Antibody variants against a DprA winged helix protein

The target, a DprA winged helix domain-containing protein from Nitrospirota: MNIRQDERDDASMSNRRLLELLRERGPQTLDHLCAISELGWSQVLLAVDRLSRTREVVLHLIGPCEYHVSLTGADR

The starting antibody Fv: VH: EVQLVQSGAEVKKPGASVKVSCKASGYSIYNSVFHWVRQAPGQGLEWIGGISLLFGKIIYRRKFQGRVTMTADTSTSTVYMELSSLRSEDTAVYYCARFDVDGSDYWGQGTLVTVSS VL: DVQVTQSPSSLSASVGDRVTITCRSSQSFPSSSGVILISWYLHKPGKAPQLLIYENSNRASGVPDRFSGSGSGTDFTLTISSLQPEDFATYYCMQEYKKTETFGQGTKVEIK

Binder residues carry H: (heavy chain) or L: (light chain), and target residues have no prefix. Numbering runs sequentially along each chain.

The site is mostly helical. The heavy chain covers hydrophobic Leu30, Trp41, Leu45 and Leu46, along with charged Asp31, Asp49 and Arg50. The light chain meets Met13, Arg17 and the loop at Glu38 and Leu39. All structures and outcomes here are computed, not measured, and real binding may differ.

Each mutant is built on the baseline, the best design so far.

Mutant 1. Problem: Would changing H:glycine 56 to glutamate, H:isoleucine 59 to leucine and L:serine 33 to proline make predicted binding better or worse? Solution: Neither; about the same. H:Glu56 settles against Cys65 and H:Leu59 still meets Trp41, while L:Pro33 gives up serine's contact with Arg17. Gains and losses may cancel, and the baseline stays.

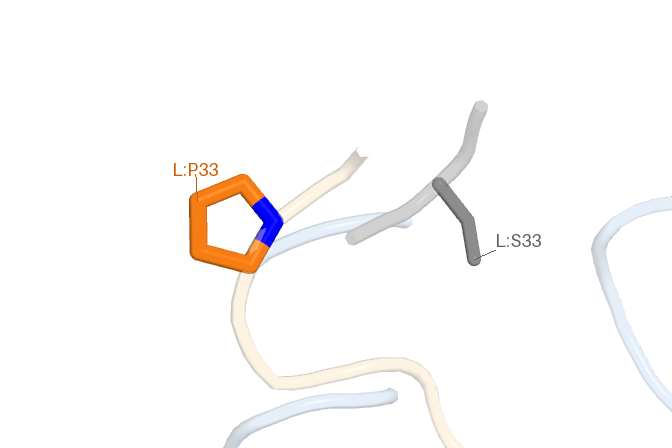
The change L:serine 33 to proline, with the old binder overlaid on the new pose, old side chain gray and new orange; target residues, blue elsewhere, are too distant to draw. Each close-up shows one of several predicted models, with close polar atoms joined by dashes; the description keeps to bonds found in a majority of the models.

Mutant 2. Problem: With H:glycine 56 to arginine, H:isoleucine 58 to valine and L:glycine 34 to asparagine, is modelled binding tighter, looser or the same? Solution: Far looser. The original residues only graze Cys65, Trp41 and Met13, respectively. The mutant cannot be placed reliably on the target, so contacts cannot identify the cause.

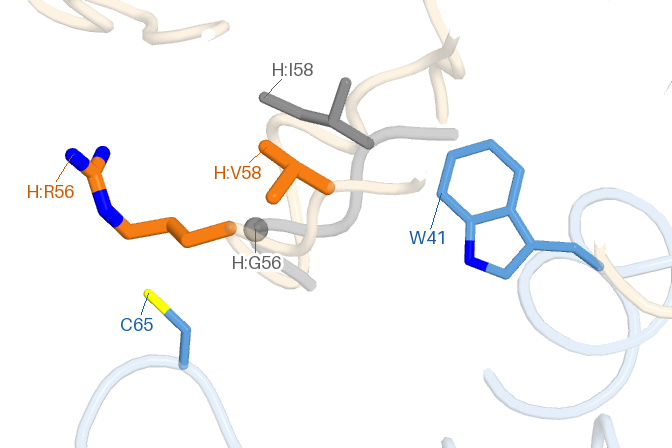
The changes H:glycine 56 to arginine and H:isoleucine 58 to valine, with Trp41 and Cys65.

Mutant 3. Problem: Can the H:glycine 50 to glutamate mutant out-bind the baseline? Solution: No, it is predicted to fall short. H:Gly50 sits just within reach of Trp41, and with glutamate the binding arrangement becomes uncertain. There may be little room for a side chain beside that bulky ring, especially a charged one.

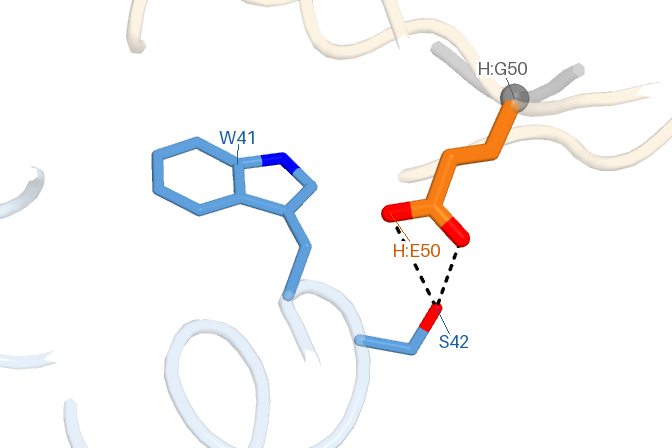
The change H:glycine 50 to glutamate, with Trp41 and Ser42.

Mutant 4. Problem: Do H:isoleucine 51 to methionine, H:phenylalanine 55 to tyrosine, L:serine 32 to arginine and L:glutamate 55 to threonine make a weaker or stronger partner? Solution: Far weaker, the prediction suggests. In the baseline, H:Ile51 brushes Trp41, H:Phe55 lies in the hydrophobic patch, and L:Ser32 and L:Glu55 hydrogen-bond to Glu38 and Gln43, respectively. No dependable complex emerges for the mutant, and no single change can be blamed.

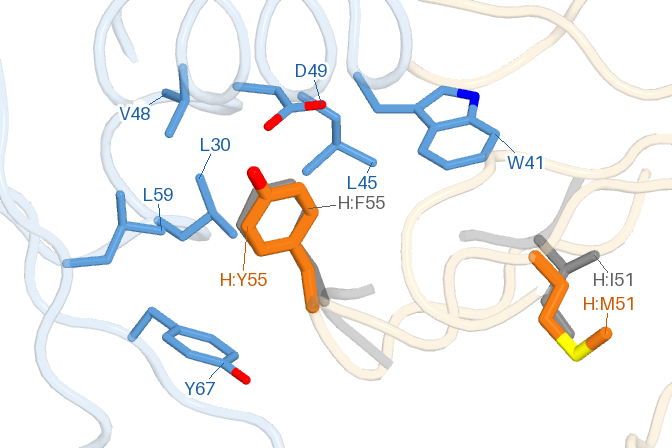
The changes H:phenylalanine 55 to tyrosine and H:isoleucine 51 to methionine, with Leu30, Trp41, Leu45 and Tyr67.

Mutant 5. Problem: Would H:leucine 54 to lysine tighten or loosen the predicted grip? Solution: Tighten it. Leucine in this CDR-H2 position rests a nonpolar side chain against charged Asp49. Lysine forms a salt bridge there and keeps the backbone hydrogen bond to Tyr67. The charge pairing probably explains the gain, and this becomes the baseline.

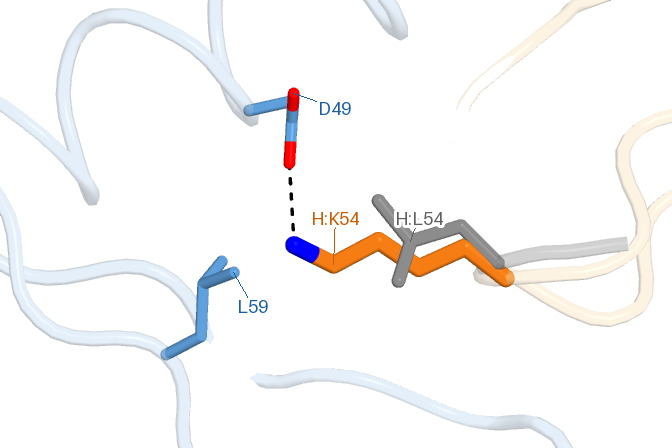
The change H:leucine 54 to lysine, with Asp49 and Leu59.

Mutant 6. Problem: Is H:phenylalanine 55 to leucine positive, negative or null for predicted affinity? Solution: Negative, most likely. Phenylalanine spans Leu30, Leu45, Val48, Asp49, Leu59 and Tyr67, whereas leucine reaches only Leu30 and Leu45. Being hydrophobic seems insufficient here: the patch appears to need the breadth of an aromatic ring.

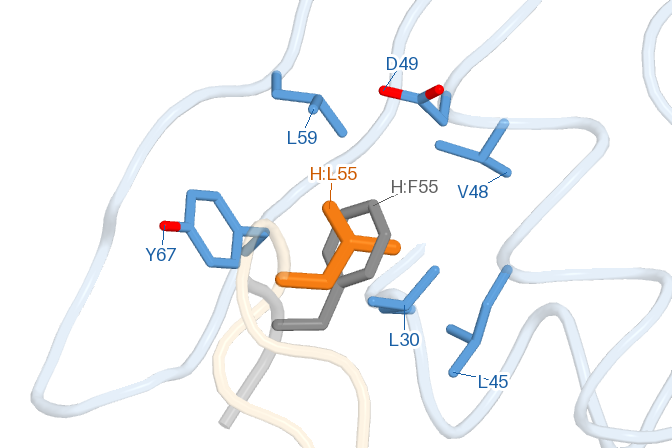
The change H:phenylalanine 55 to leucine, with Leu30, Leu45, Leu59 and Tyr67.

Mutant 7. Problem: Would a mutant with H:valine 33 to isoleucine, H:lysine 54 to leucine, H:glycine 56 to serine and L:valine 35 to isoleucine bind better or worse? Solution: Worse than the baseline, as modelled. H:Ser56 meets Cys65 and L:Ile35 adds Ser14 and Arg17, but H:Ile33 loses Ser42 and the Asp49 salt bridge disappears. Given mutant 5, removing the lysine probably contributes.

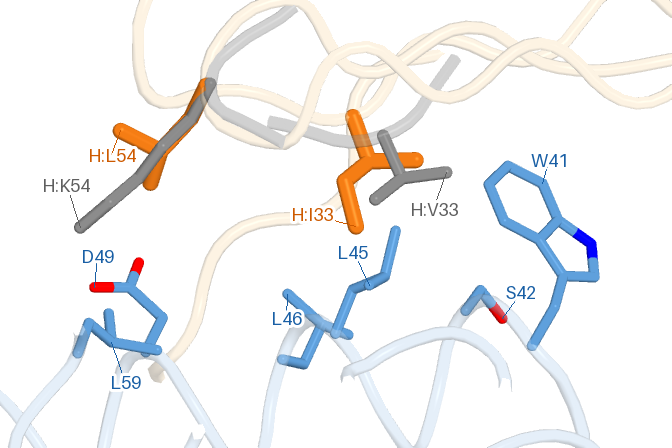
The changes H:valine 33 to isoleucine and H:lysine 54 to leucine, with Trp41, Ser42 and Asp49.

Mutant 8. Problem: What is the verdict on H:glycine 50 to alanine, H:phenylalanine 99 to tryptophan, L:serine 32 to proline and L:valine 35 to leucine: tighter, looser or the same? Solution: Looser, by prediction. H:Ala50 presses on Trp41, which H:Val33 no longer touches. L:Pro32 contacts Glu38 without serine's hydrogen bonds, as proline has neither a hydroxyl nor a backbone NH. The other changes keep their contacts, and the cause is not isolated.

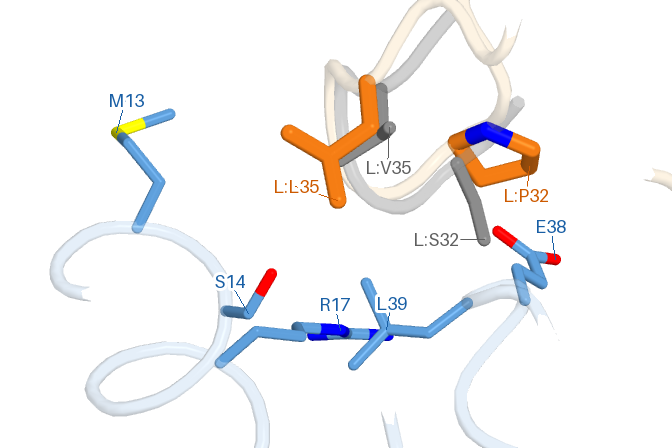
The changes L:valine 35 to leucine and L:serine 32 to proline, with Met13, Glu38 and Leu39.

Mutant 9. Problem: Can H:isoleucine 59 to tyrosine beat the baseline's computed binding? Solution: No, it falls short. Both residues lean on Trp41, and H:Val33 loses touch with Ser42. The larger ring may disturb the fit, though the contacts offer little evidence.

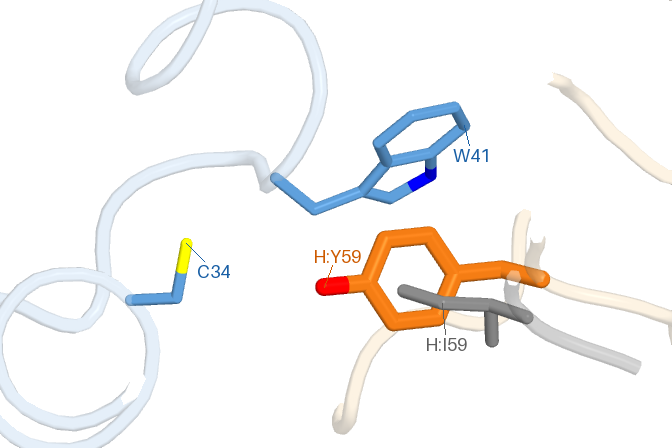
The change H:isoleucine 59 to tyrosine, with Cys34 and Trp41.

Mutant 10. Problem: Is the L:glutamate 55 to serine mutant expected to be a weaker or stronger partner? Solution: Weaker, it appears. In this baseline, the CDR-L2 glutamate only skims Ser14 and Gln43. Serine gains a hydrogen bond to Asp10, while Ser42 trades contact with H:Val33 for hydrogen bonds to L:Glu96. These contacts do not explain the decline.

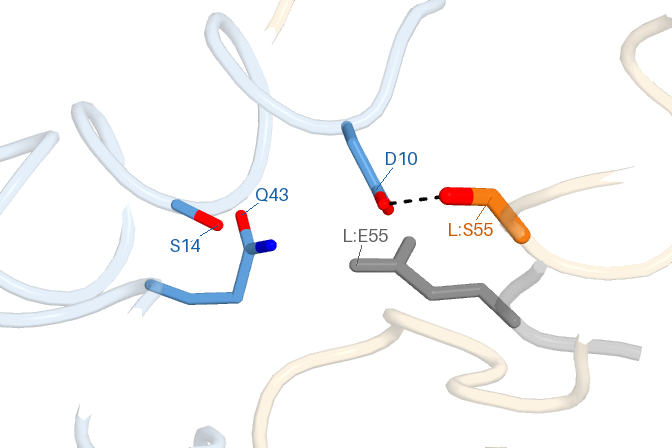
The change L:glutamate 55 to serine, with Asp10, Ser14 and Gln43.

Mutant 11. Problem: Would H:valine 101 to proline, H:glycine 103 to tyrosine and L:glutamate 101 to isoleucine tighten or loosen the modelled grip? Solution: Tighten it greatly. In CDR-H3, H:Pro101 keeps the Leu46 contact and adds a backbone hydrogen bond to Arg50. Where glycine made no lasting contact, H:Tyr103 lies against Arg8, Ser12 and Arg50, hydrogen-bonding to Ser12 and Arg50. L:Ile101 loses glutamate's faint touch on Trp41. Tyrosine's flat ring and hydroxyl plausibly suit this arginine-lined surface, but the credit belongs to the whole set, which becomes the baseline.

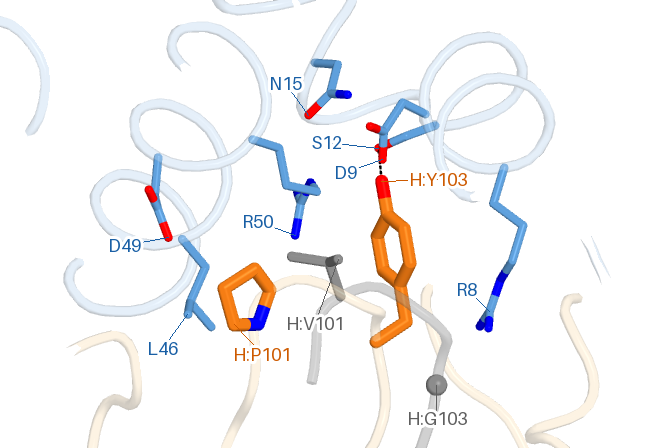
The changes H:valine 101 to proline and H:glycine 103 to tyrosine, old binder overlaid on the new pose, with Arg8, Ser12, Leu46 and Arg50.

Mutant 12. Problem: Does L:leucine 37 to threonine rate as positive, negative or null for computed affinity? Solution: Null, most likely. Threonine keeps leucine's contacts with Leu39 and Gln43, suggesting that this CDR-L1 position tolerates a smaller, more polar residue. The baseline keeps leucine.

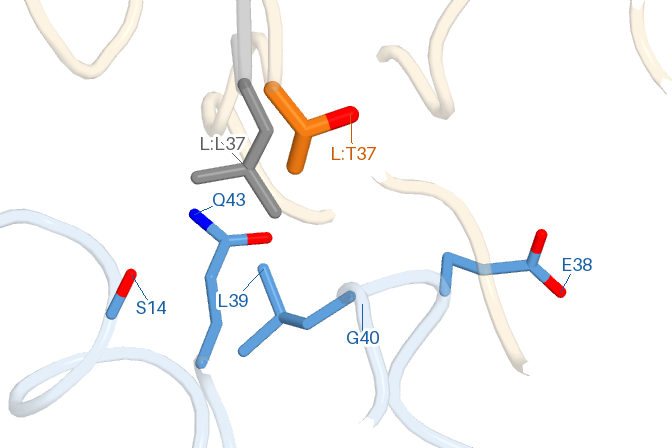
The change L:leucine 37 to threonine, with Leu39 and Gln43.

Mutant 13. Problem: Would H:glycine 50 to tyrosine, H:phenylalanine 55 to glutamate, H:glycine 56 to leucine and L:glutamate 55 to aspartate leave predicted binding better or worse? Solution: Far worse. With no trustworthy placement, the reasons are conjecture. H:Tyr50 may crowd Trp41, and H:Glu55 would bring negative charge to the hydrophobic patch beside Asp49. The shorter L:Asp55 might miss the hydrogen bonds that glutamate now makes to Ser12, Ser14 and the Met13 backbone.

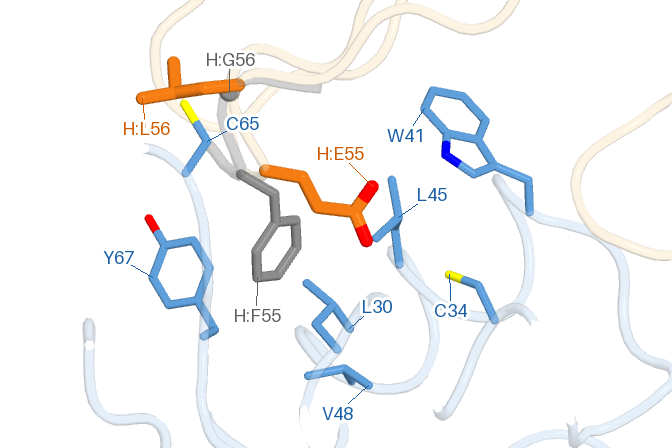
The changes H:phenylalanine 55 to glutamate and H:glycine 56 to leucine, overlaid on the earlier pose, with Leu30, Leu45, Cys65 and Tyr67.

Mutant 14. Problem: With H:phenylalanine 55 to tyrosine, H:aspartate 105 to glutamine, L:serine 32 to asparagine and L:tyrosine 54 to leucine, is expected binding tighter, looser or the same? Solution: Tighter. H:Tyr55 holds Leu30, Leu45, Leu59 and Tyr67 but drops Val48 and Asp49. The other new residues make no persistent target contact, and the hydrogen bond from framework residue L:Tyr54 to Arg8 goes. Elsewhere, H:Ser52 gains Trp41, L:Leu37 gains Met13, and the L:Ser33 backbone hydrogen-bonds to Arg17. The benefit may therefore be indirect. All four changes join the baseline.

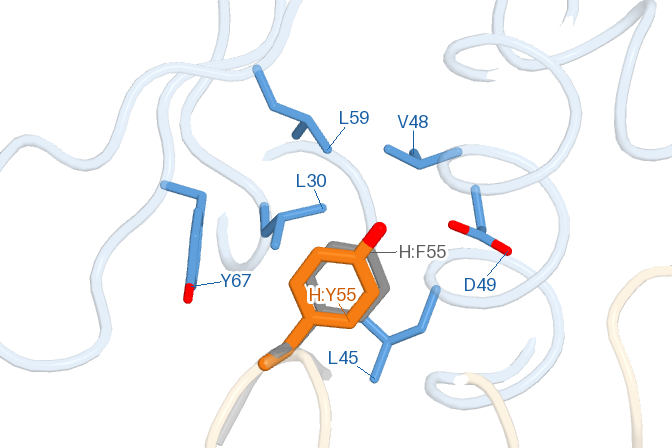
The change H:phenylalanine 55 to tyrosine, with Leu30, Leu45, Leu59 and Tyr67.

Mutant 15. Problem: Can the H:tyrosine 55 to phenylalanine mutant out-bind the baseline? Solution: No, it is predicted to tie. Phenylalanine covers the same residues and regains Asp49. The hydroxyl seems dispensable, so mutant 14's gain probably lies among its other changes. Tyrosine stays.

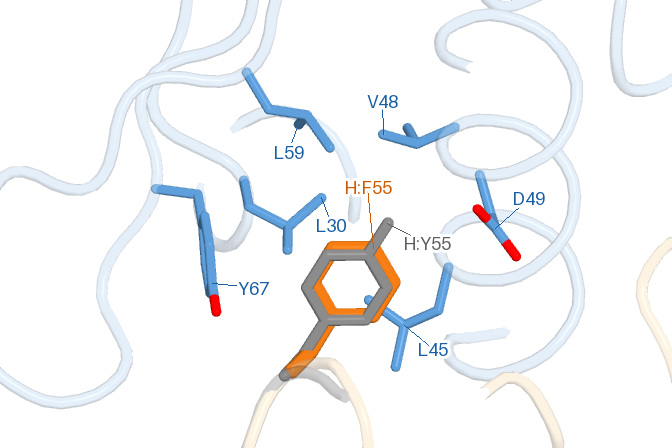
The change H:tyrosine 55 to phenylalanine, with Leu30, Leu45, Asp49 and Tyr67.

The best design is mutant 14, which also carries the changes from mutants 5 and 11. Its interface is confidently modelled, and it is predicted to bind far better than the start.

Its sequence: VH: EVQLVQSGAEVKKPGASVKVSCKASGYSIYNSVFHWVRQAPGQGLEWIGGISLKYGKIIYRRKFQGRVTMTADTSTSTVYMELSSLRSEDTAVYYCARFDPDYSQYWGQGTLVTVSS VL: DVQVTQSPSSLSASVGDRVTITCRSSQSFPSNSGVILISWYLHKPGKAPQLLILENSNRASGVPDRFSGSGSGTDFTLTISSLQPEDFATYYCMQEYKKTITFGQGTKVEIK

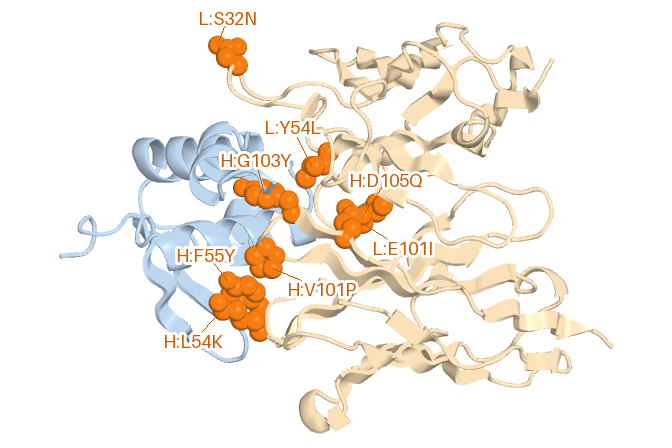
The final complex, target pale blue and binder pale orange, with side chains that differ from the start as orange spheres.

What does this target want from a binder? The predictions most clearly favor lysine at H:54 to pair with Asp49, and an aromatic ring at H:55, either phenylalanine or tyrosine, across Leu30, Leu45, Leu59 and Tyr67. They also favor H:Pro101 and H:Tyr103 around Arg50, although these are tested only together with L:Ile101.

Trp41 is surrounded by H:Val33, H:His35, H:Ser52, H:Lys57 and H:Ile59, with H:Lys57 also pairing with Asp31. On the light chain, the predictions favor glutamate at L:55, facing Ser12 and Ser14, and accept leucine or threonine at L:37. CDR-L3 holds the stretch from Leu39 to Trp41 through backbone hydrogen bonds.

The predictions argue against leucine at H:54 or H:55, tyrosine at H:59 and serine at L:55. They also favor leaving H:Gly50 alone beside Trp41: every mutant replacing it fares worse, though only glutamate is tested by itself.